# Substitutions in a minibinder against a Thermodesulfobacterium protein

The target was the prenyltransferase alpha-alpha toroid domain-containing protein from Thermodesulfobacterium.

Target sequence: MEVETLNKSIEFVLMREKKEGGFGATPLLPATIEDTYYAVKILYLCNYSPNIELLKYFLFRQHILKLSIKPLTKYFKLLNYLNLLNTLPSYVVTKCKNNLKAFILEDLTNIELLCCISEIFELLGVKDIILEIKKQALSQIFSFNLKTLKSFYFLYKIVKKDFPVKFLNDILDSQNPDGGFGFFKGTTSYMENTYYACYILYYLNFKPRNLIKLKEFILSCYNADGGFGRNSQGISFLESTYHALWIFKNFNLLK

Starting minibinder sequence: GQEEKDKKTLEDIKEVQKYAKHKGPDDLSEEKKQIVKAWLEKKMKENEGKFDKLIDKILRFVFQL

Predicted starting complex, target first:
Amino acid sequence: MEVETLNKSIEFVLMREKKEGGFGATPLLPATIEDTYYAVKILYLCNYSPNIELLKYFLFRQHILKLSIKPLTKYFKLLNYLNLLNTLPSYVVTKCKNNLKAFILEDLTNIELLCCISEIFELLGVKDIILEIKKQALSQIFSFNLKTLKSFYFLYKIVKKDFPVKFLNDILDSQNPDGGFGFFKGTTSYMENTYYACYILYYLNFKPRNLIKLKEFILSCYNADGGFGRNSQGISFLESTYHALWIFKNFNLLK
Amino acid sequence: GQEEKDKKTLEDIKEVQKYAKHKGPDDLSEEKKQIVKAWLEKKMKENEGKFDKLIDKILRFVFQL
């Protein structure tokens, strides 16, 4: 069962690989940085080595200084994962740092973007900026009106072990009867929200209250093409497939 | 022949429609909207308007026109 599931997920990802490198959202659409990031993460979770030379060809064609913050973050994370960060020209790295520092000086309130910037500086080893971003995130907890698992996820990724204990029970209590998690307690389950909850719980050394139902929800999202959707009726997405397999691996739900 | 090529093209357009119609974790990013648009416009040019009505429907949905 586990090996067959992983093999079908590998096939799902490989059907999205492009002749010119990278992976697209579907077999027909061109590669993007974000789709390539999730595709590579899936393959490594499945113990499958991607075509590194083809990936390099895709990555080295990107106009790095023209990327917005979200794809730039995935680009840096992907290079780091492939052990290629040291291949960036120093002037490119310096320009990226300066551009991102400008956002921090403006006291950025968007928690997702703040998280993205934090991840880039963490990869670049800039500790004072990481600490400043952490202070900004903590000082804005109440002004962010943080209610959703998505917002909790980005907060956690910034502040790590300083994550407020008061949110933990909200996360645990938001597991739905179907085993999944919604935007917040009482809302419809989606794969991404289930991943956000599980991610936070895993790194804080907690588990969802019902692992059996969690597994059932995730399997209900599995499709014949080997990918996972956002819910039991959705089509497969690279992101949702990564979320599903990450949860399975880290909570040992595939036997 | 041409009939077989047209059937394949229609199937491909419907596959892209299915992707664009289903909402992922968020609405399609502007980058992905432009990628979908460029791909569909290429199909319009390649097929001399044969699929324009379907493609226009998809583009209206993606860009909320």

Structures and outcomes here were computed rather than measured, with each mutant judged by how its predicted interface scored.

## The end of helix 1, the loop and helix 2

The first mutant, H22D/K32Q, improved predicted binding and became the current lead. Near the end of binder helix 1, H22 had rested against target I235. The aspartate kept that contact, added a hydrogen bond to the I235 backbone and reached target F237. On helix 2, the salt bridge from binder K32 to target D35 became a neutral hydrogen bond from Q32. The intervening loop also changed its hold on target R230, trading a backbone hydrogen bond from binder G24 for a salt bridge from binder D27. Either substitution could have supplied the gain.

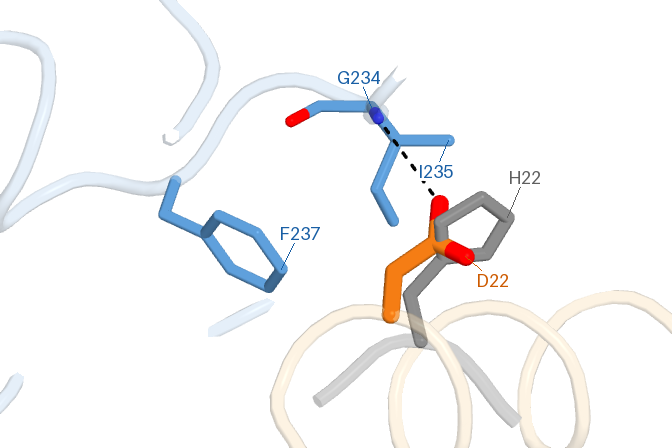
H22D beside target G234, I235 and F237, with the old side chain in gray, the new one in orange and target residues in blue. Throughout, dashed lines are the polar contacts of just the one model drawn; the text counts only contacts that most of the models share.

With D27P/E30D, the modelled interaction got weaker. Proline gave up the salt bridge to target R230 and made no lasting contact of its own, while binder position 30 stayed off the target with either side chain. Binder E31 also lost contacts with target I33 and E34, so a change in loop shape may have contributed.

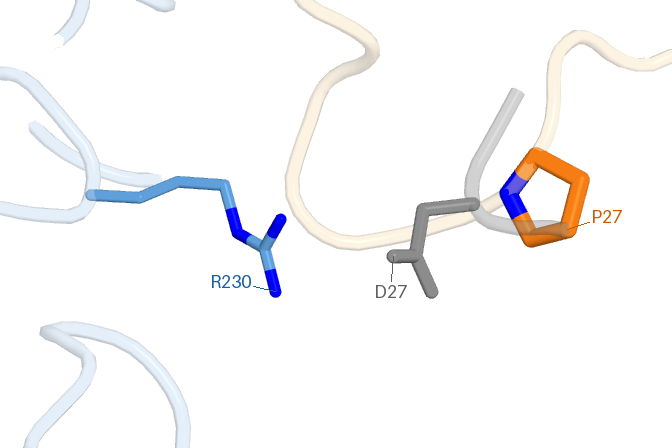
The D27P substitution with target R230.

S29N/I35F brought a large predicted loss. Binder S29 had hydrogen-bonded to target E34, and binder I35 had lain against target L29, P30 and T32. The mutant could not be placed reliably on the target. A phenyl ring may have been too bulky there, but its effect could not be separated from that of replacing the serine.

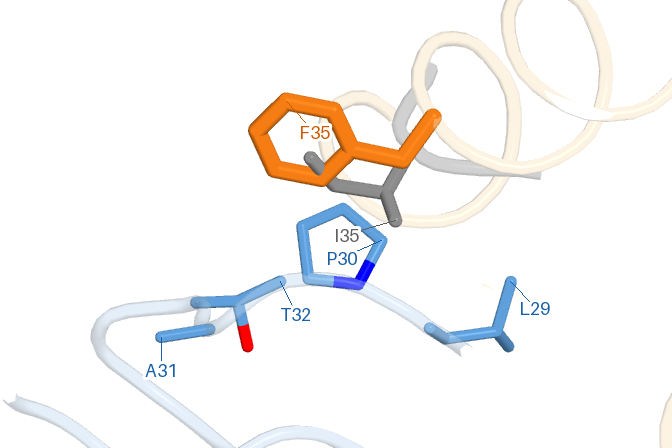
I35F alongside target L29, P30, A31 and T32.

## The face of helix 1 and the contacts around target E34

D12H/V16I was far inferior by the score. In the current lead, binder D12 touched target L28 and binder V16 touched target L29. Both replacements were larger and might have crowded this leucine pair, although the mutant gave no trustworthy binding arrangement in which to check that.

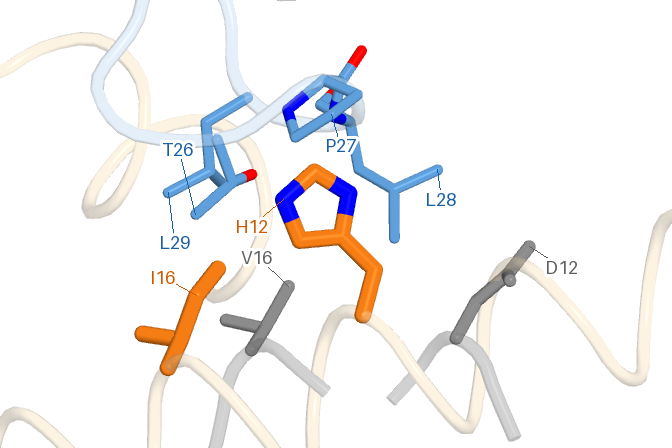
D12H/V16I laid onto the current lead's pose, with target T26, P27, L28 and L29.

S29D reduced predicted binding. The serine's hydrogen bond to target E34 gave way to two neighbouring carboxylates, which probably repelled each other. Binder E31 also lost its hydrogen bond to the E34 backbone, and binder I35 came away from target T32.

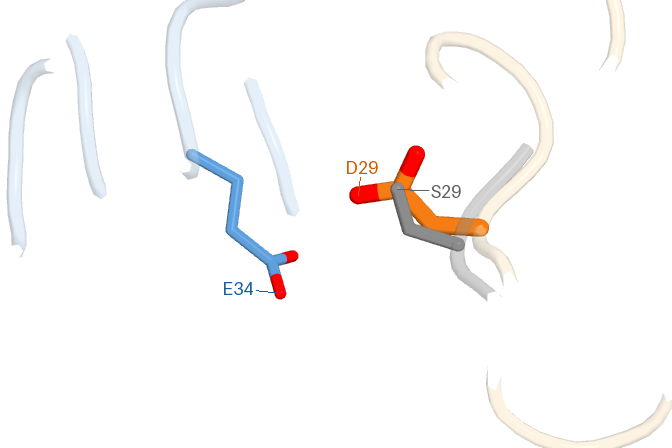
S29D next to target E34.

D22V made the modelled interaction much weaker, leaving the binder's position uncertain. A valine side chain could not reproduce the aspartate's hydrogen bond to the backbone of target I235, and its branching close to the main chain tends to suit helices poorly. Despite the hydrophobic neighbours, target I235 and F237, the site appeared to prefer a polar residue.

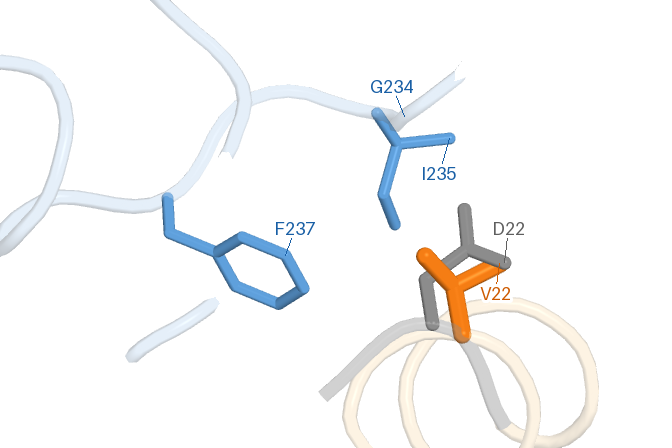
D22V with target G234, I235 and F237.

For E15A/Y19V, the predicted loss was large, and no dependable complex emerged. Binder E15 had leaned on target L28, while binder Y19 had spanned target A25, T26, L29 and F237, linking two stretches of target loop. Removing that broad aromatic surface seemed the likelier cause, though neither substitution was tested alone.

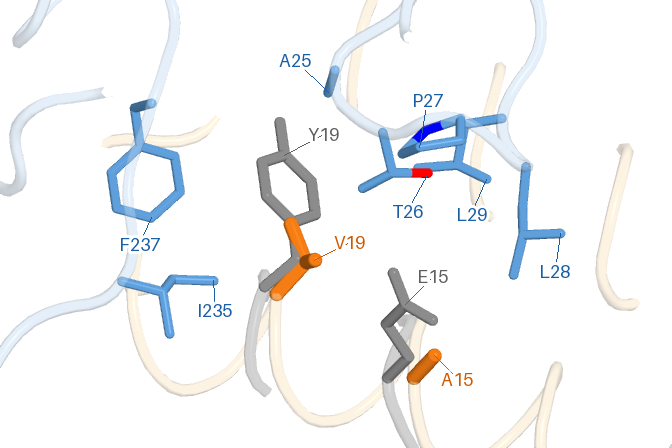
Y19V and E15A among target A25, T26, P27, L28, L29, I235 and F237.

D12L was inferior to the current lead by the score. Leucine met target L28 as the aspartate had, but binder W39 lost its hydrogen bond to the L28 backbone. Pairing one leucine with another thus gave no net benefit, perhaps because it disturbed the polar contact nearby.

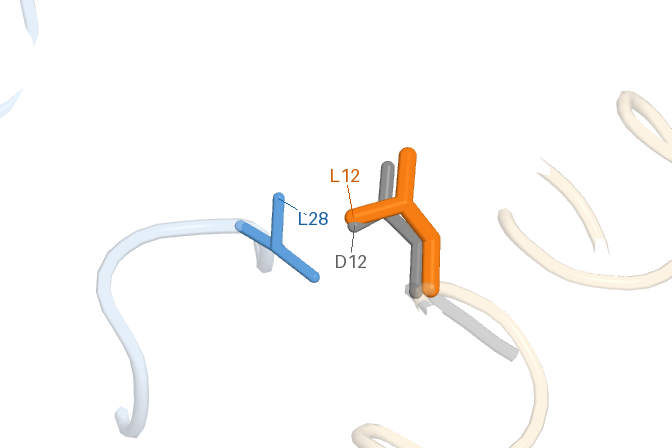
D12L beside target L28.

K18S sharply reduced predicted binding. The lysine had lain against target I235, which the short serine only grazed. Lysine's long aliphatic stem can serve as a packing surface, but this small change in contact did not by itself explain so large a loss. Serine's lower helix propensity may also have mattered.

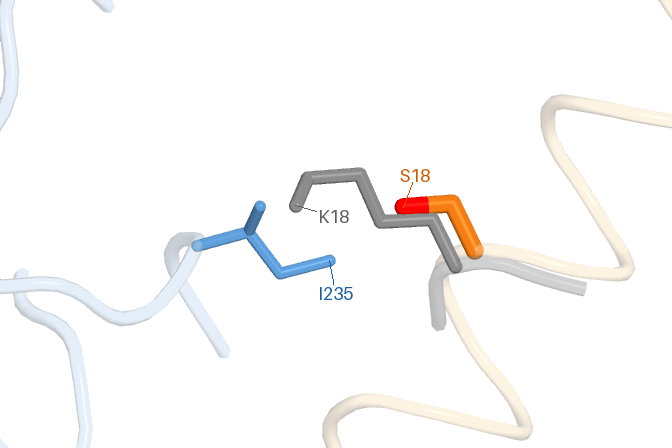
K18S and target I235.

D12L/D22S left predicted binding essentially unchanged and was not carried forward. Binder S22 still touched target I235, but without the backbone hydrogen bond or the contact with target F237. Binder K18 came off I235, and although binder L12 stayed on target L28, binder W39 again lost its hydrogen bond there. Since D12L alone had been a loss, serine seemed to compensate in a way the contacts did not reveal. The aspartate's hydrogen bond was apparently dispensable.

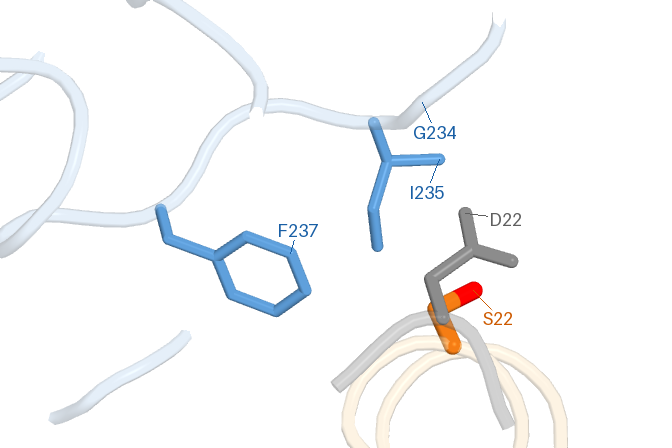
D22S near target G234, I235 and F237.

The modelled interaction became far weaker with V16F/D22L, and the binder had no well-defined placement. Phenylalanine may have overfilled the space binder V16 had occupied against target L29. Leucine at binder position 22 repeated the nonpolar chemistry of D22V, so either change could have been responsible.

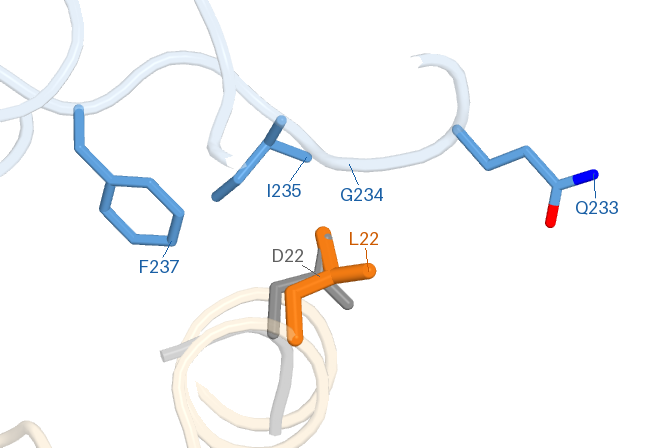
D22L laid onto the current lead's pose, with target Q233, G234, I235 and F237.

S29D/E31N produced a large predicted loss. Binder E31 had fitted against target T32 and I33 and hydrogen-bonded to the backbone of target I33 and E34, despite the nearby charge of E34. The mutant's own contacts were too uncertain to read. Because S29D alone had cost less, the shorter, neutral asparagine probably added to the damage.

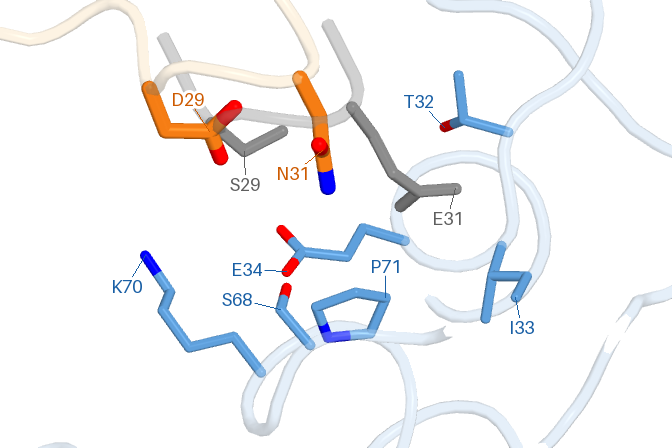
E31N and S29D with target T32, I33, E34, S68, K70 and P71.

E31F greatly reduced predicted binding and gave no reliable docked structure. This single substitution isolated binder position 31. A carboxylate is well suited to accepting hydrogen bonds from exposed backbone amides at the start of a helix, where target I33 and E34 sat, and a phenyl ring could offer no equivalent.

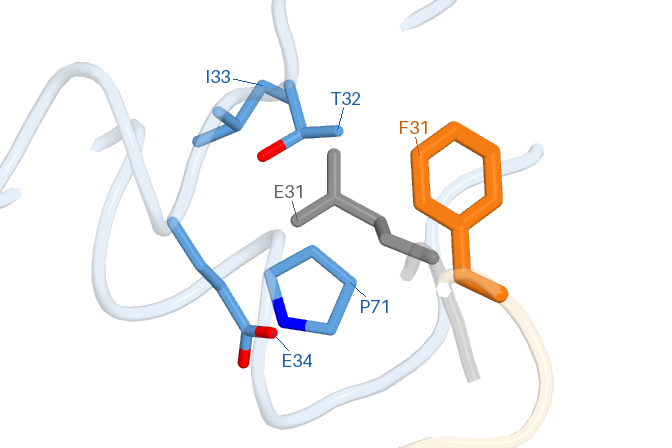
E31F beside target T32, I33, E34 and P71.

## Helix 2 and the contacts around target R230 and I235

M44R was superior by the score and joined H22D/K32Q in the current lead. Neither methionine nor arginine at this helix 2 position made a persistent contact with the target, so the contacts did not explain the gain. An effect on the binder's own fold or overall charge was possible.

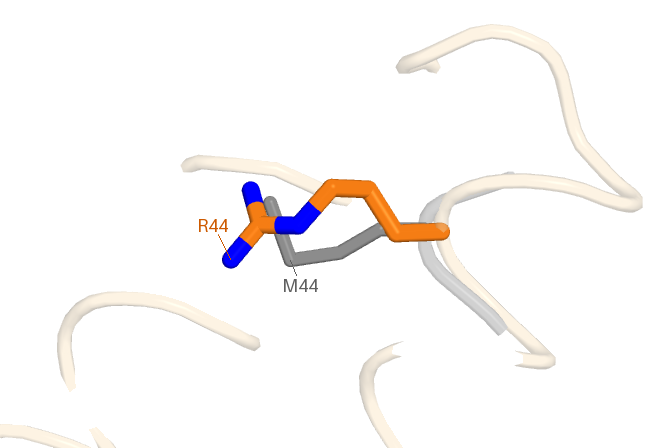
M44R on the binder, with no target residue close enough to be drawn.

With D27Q, predicted binding stayed about the same, and the current lead kept its aspartate. Glutamine lay against target R230 without the salt bridge, but it also removed a negative charge close to target E192. The two effects may have cancelled. This suggested that the earlier D27P/E30D loss had involved more than the missing charge.

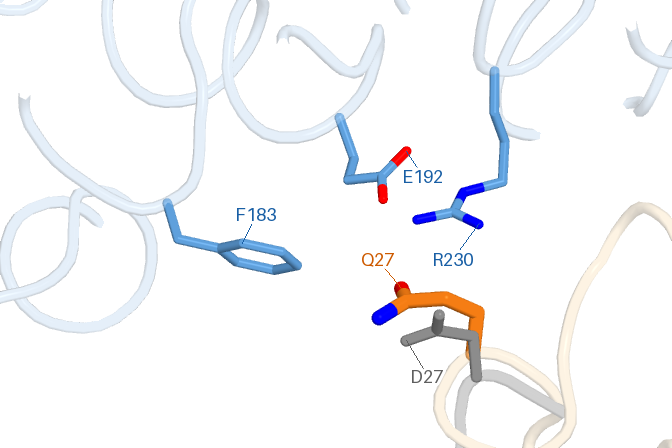
D27Q with target F183, E192 and R230.

D22T/K23T weakened the modelled interaction severely, with no convincing fit to the target. Besides replacing binder D22 at target I235, it removed binder K23, which had touched target F237, formed a salt bridge with target E239 and hydrogen-bonded through its backbone to target R230. Two adjacent β-branched residues may have distorted the end of helix 1, consistent with the result for D22V.

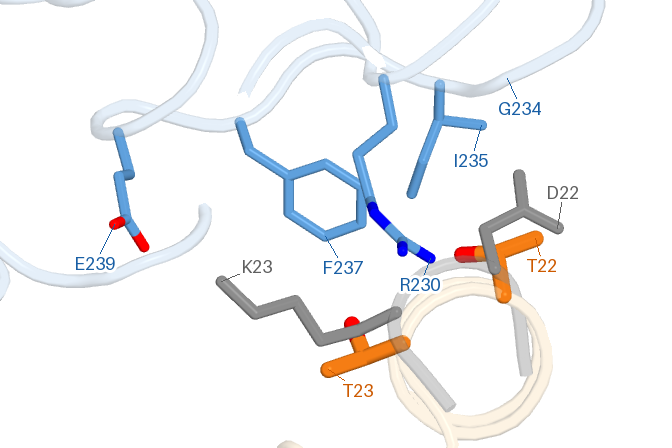
D22T/K23T among target R230, G234, I235, F237 and E239.

D22H/I35A gave a predicted gain and became the current lead. The restored histidine touched target I235 without the aspartate's hydrogen bond. Alanine kept only target P30 of the isoleucine's partners, while binder E31 newly reached target P71. Binder K18 lost its contact with I235, and binder K23 lost its polar links to target R230 and E239. A smaller residue at binder position 35 may have let helix 2 settle more favorably, but the two substitutions were not separated.

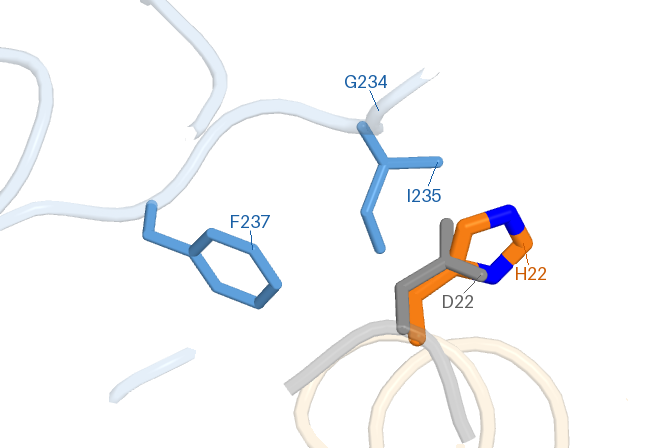
D22H next to target G234, I235 and F237.

## The interface as a whole

That last mutant was the best design overall and was far superior to the start by the score. With position 22 back to histidine, its net substitutions were K32Q/I35A/M44R.

Final sequence: GQEEKDKKTLEDIKEVQKYAKHKGPDDLSEEQKQAVKAWLEKKRKENEGKFDKLIDKILRFVFQL

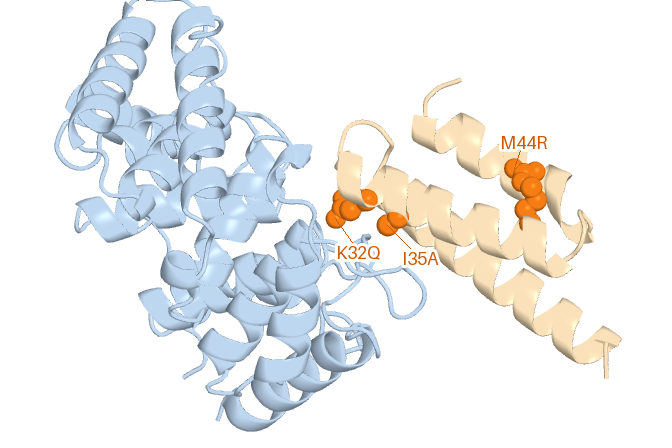
The final complex, with the target in pale blue, the binder in pale orange and the side chains that differ from the start as orange spheres.

The predictions favored a binder that covered the target's exposed hydrophobic loops and held them between polar contacts. Binder Y19 and W39 supplied broad aromatic surfaces around target L28, L29, P30 and F237, supported by binder D12, E15 and a compact V16, although W39 itself was never varied. Near target E34, the preferred binder residues were a small hydrogen-bonding serine at 29 and a glutamate at 31 to engage the target backbone.

Elsewhere on the binder, lysine was strongly preferred to serine at 18, position 22 accepted histidine, aspartate or serine, and position 27 accepted aspartate or glutamine. The best combination also had lysine at 23, glutamine at 32, a small alanine at 35 and arginine at 44, away from the interface. The predictions argued against an acid at 29, phenylalanine at 31, leucine at 12 and valine at 22. Less directly, the double mutants argued against leucine or threonine at 22, extra bulk at 16 or 35, proline at 27 and removal of the aromatic ring at 19.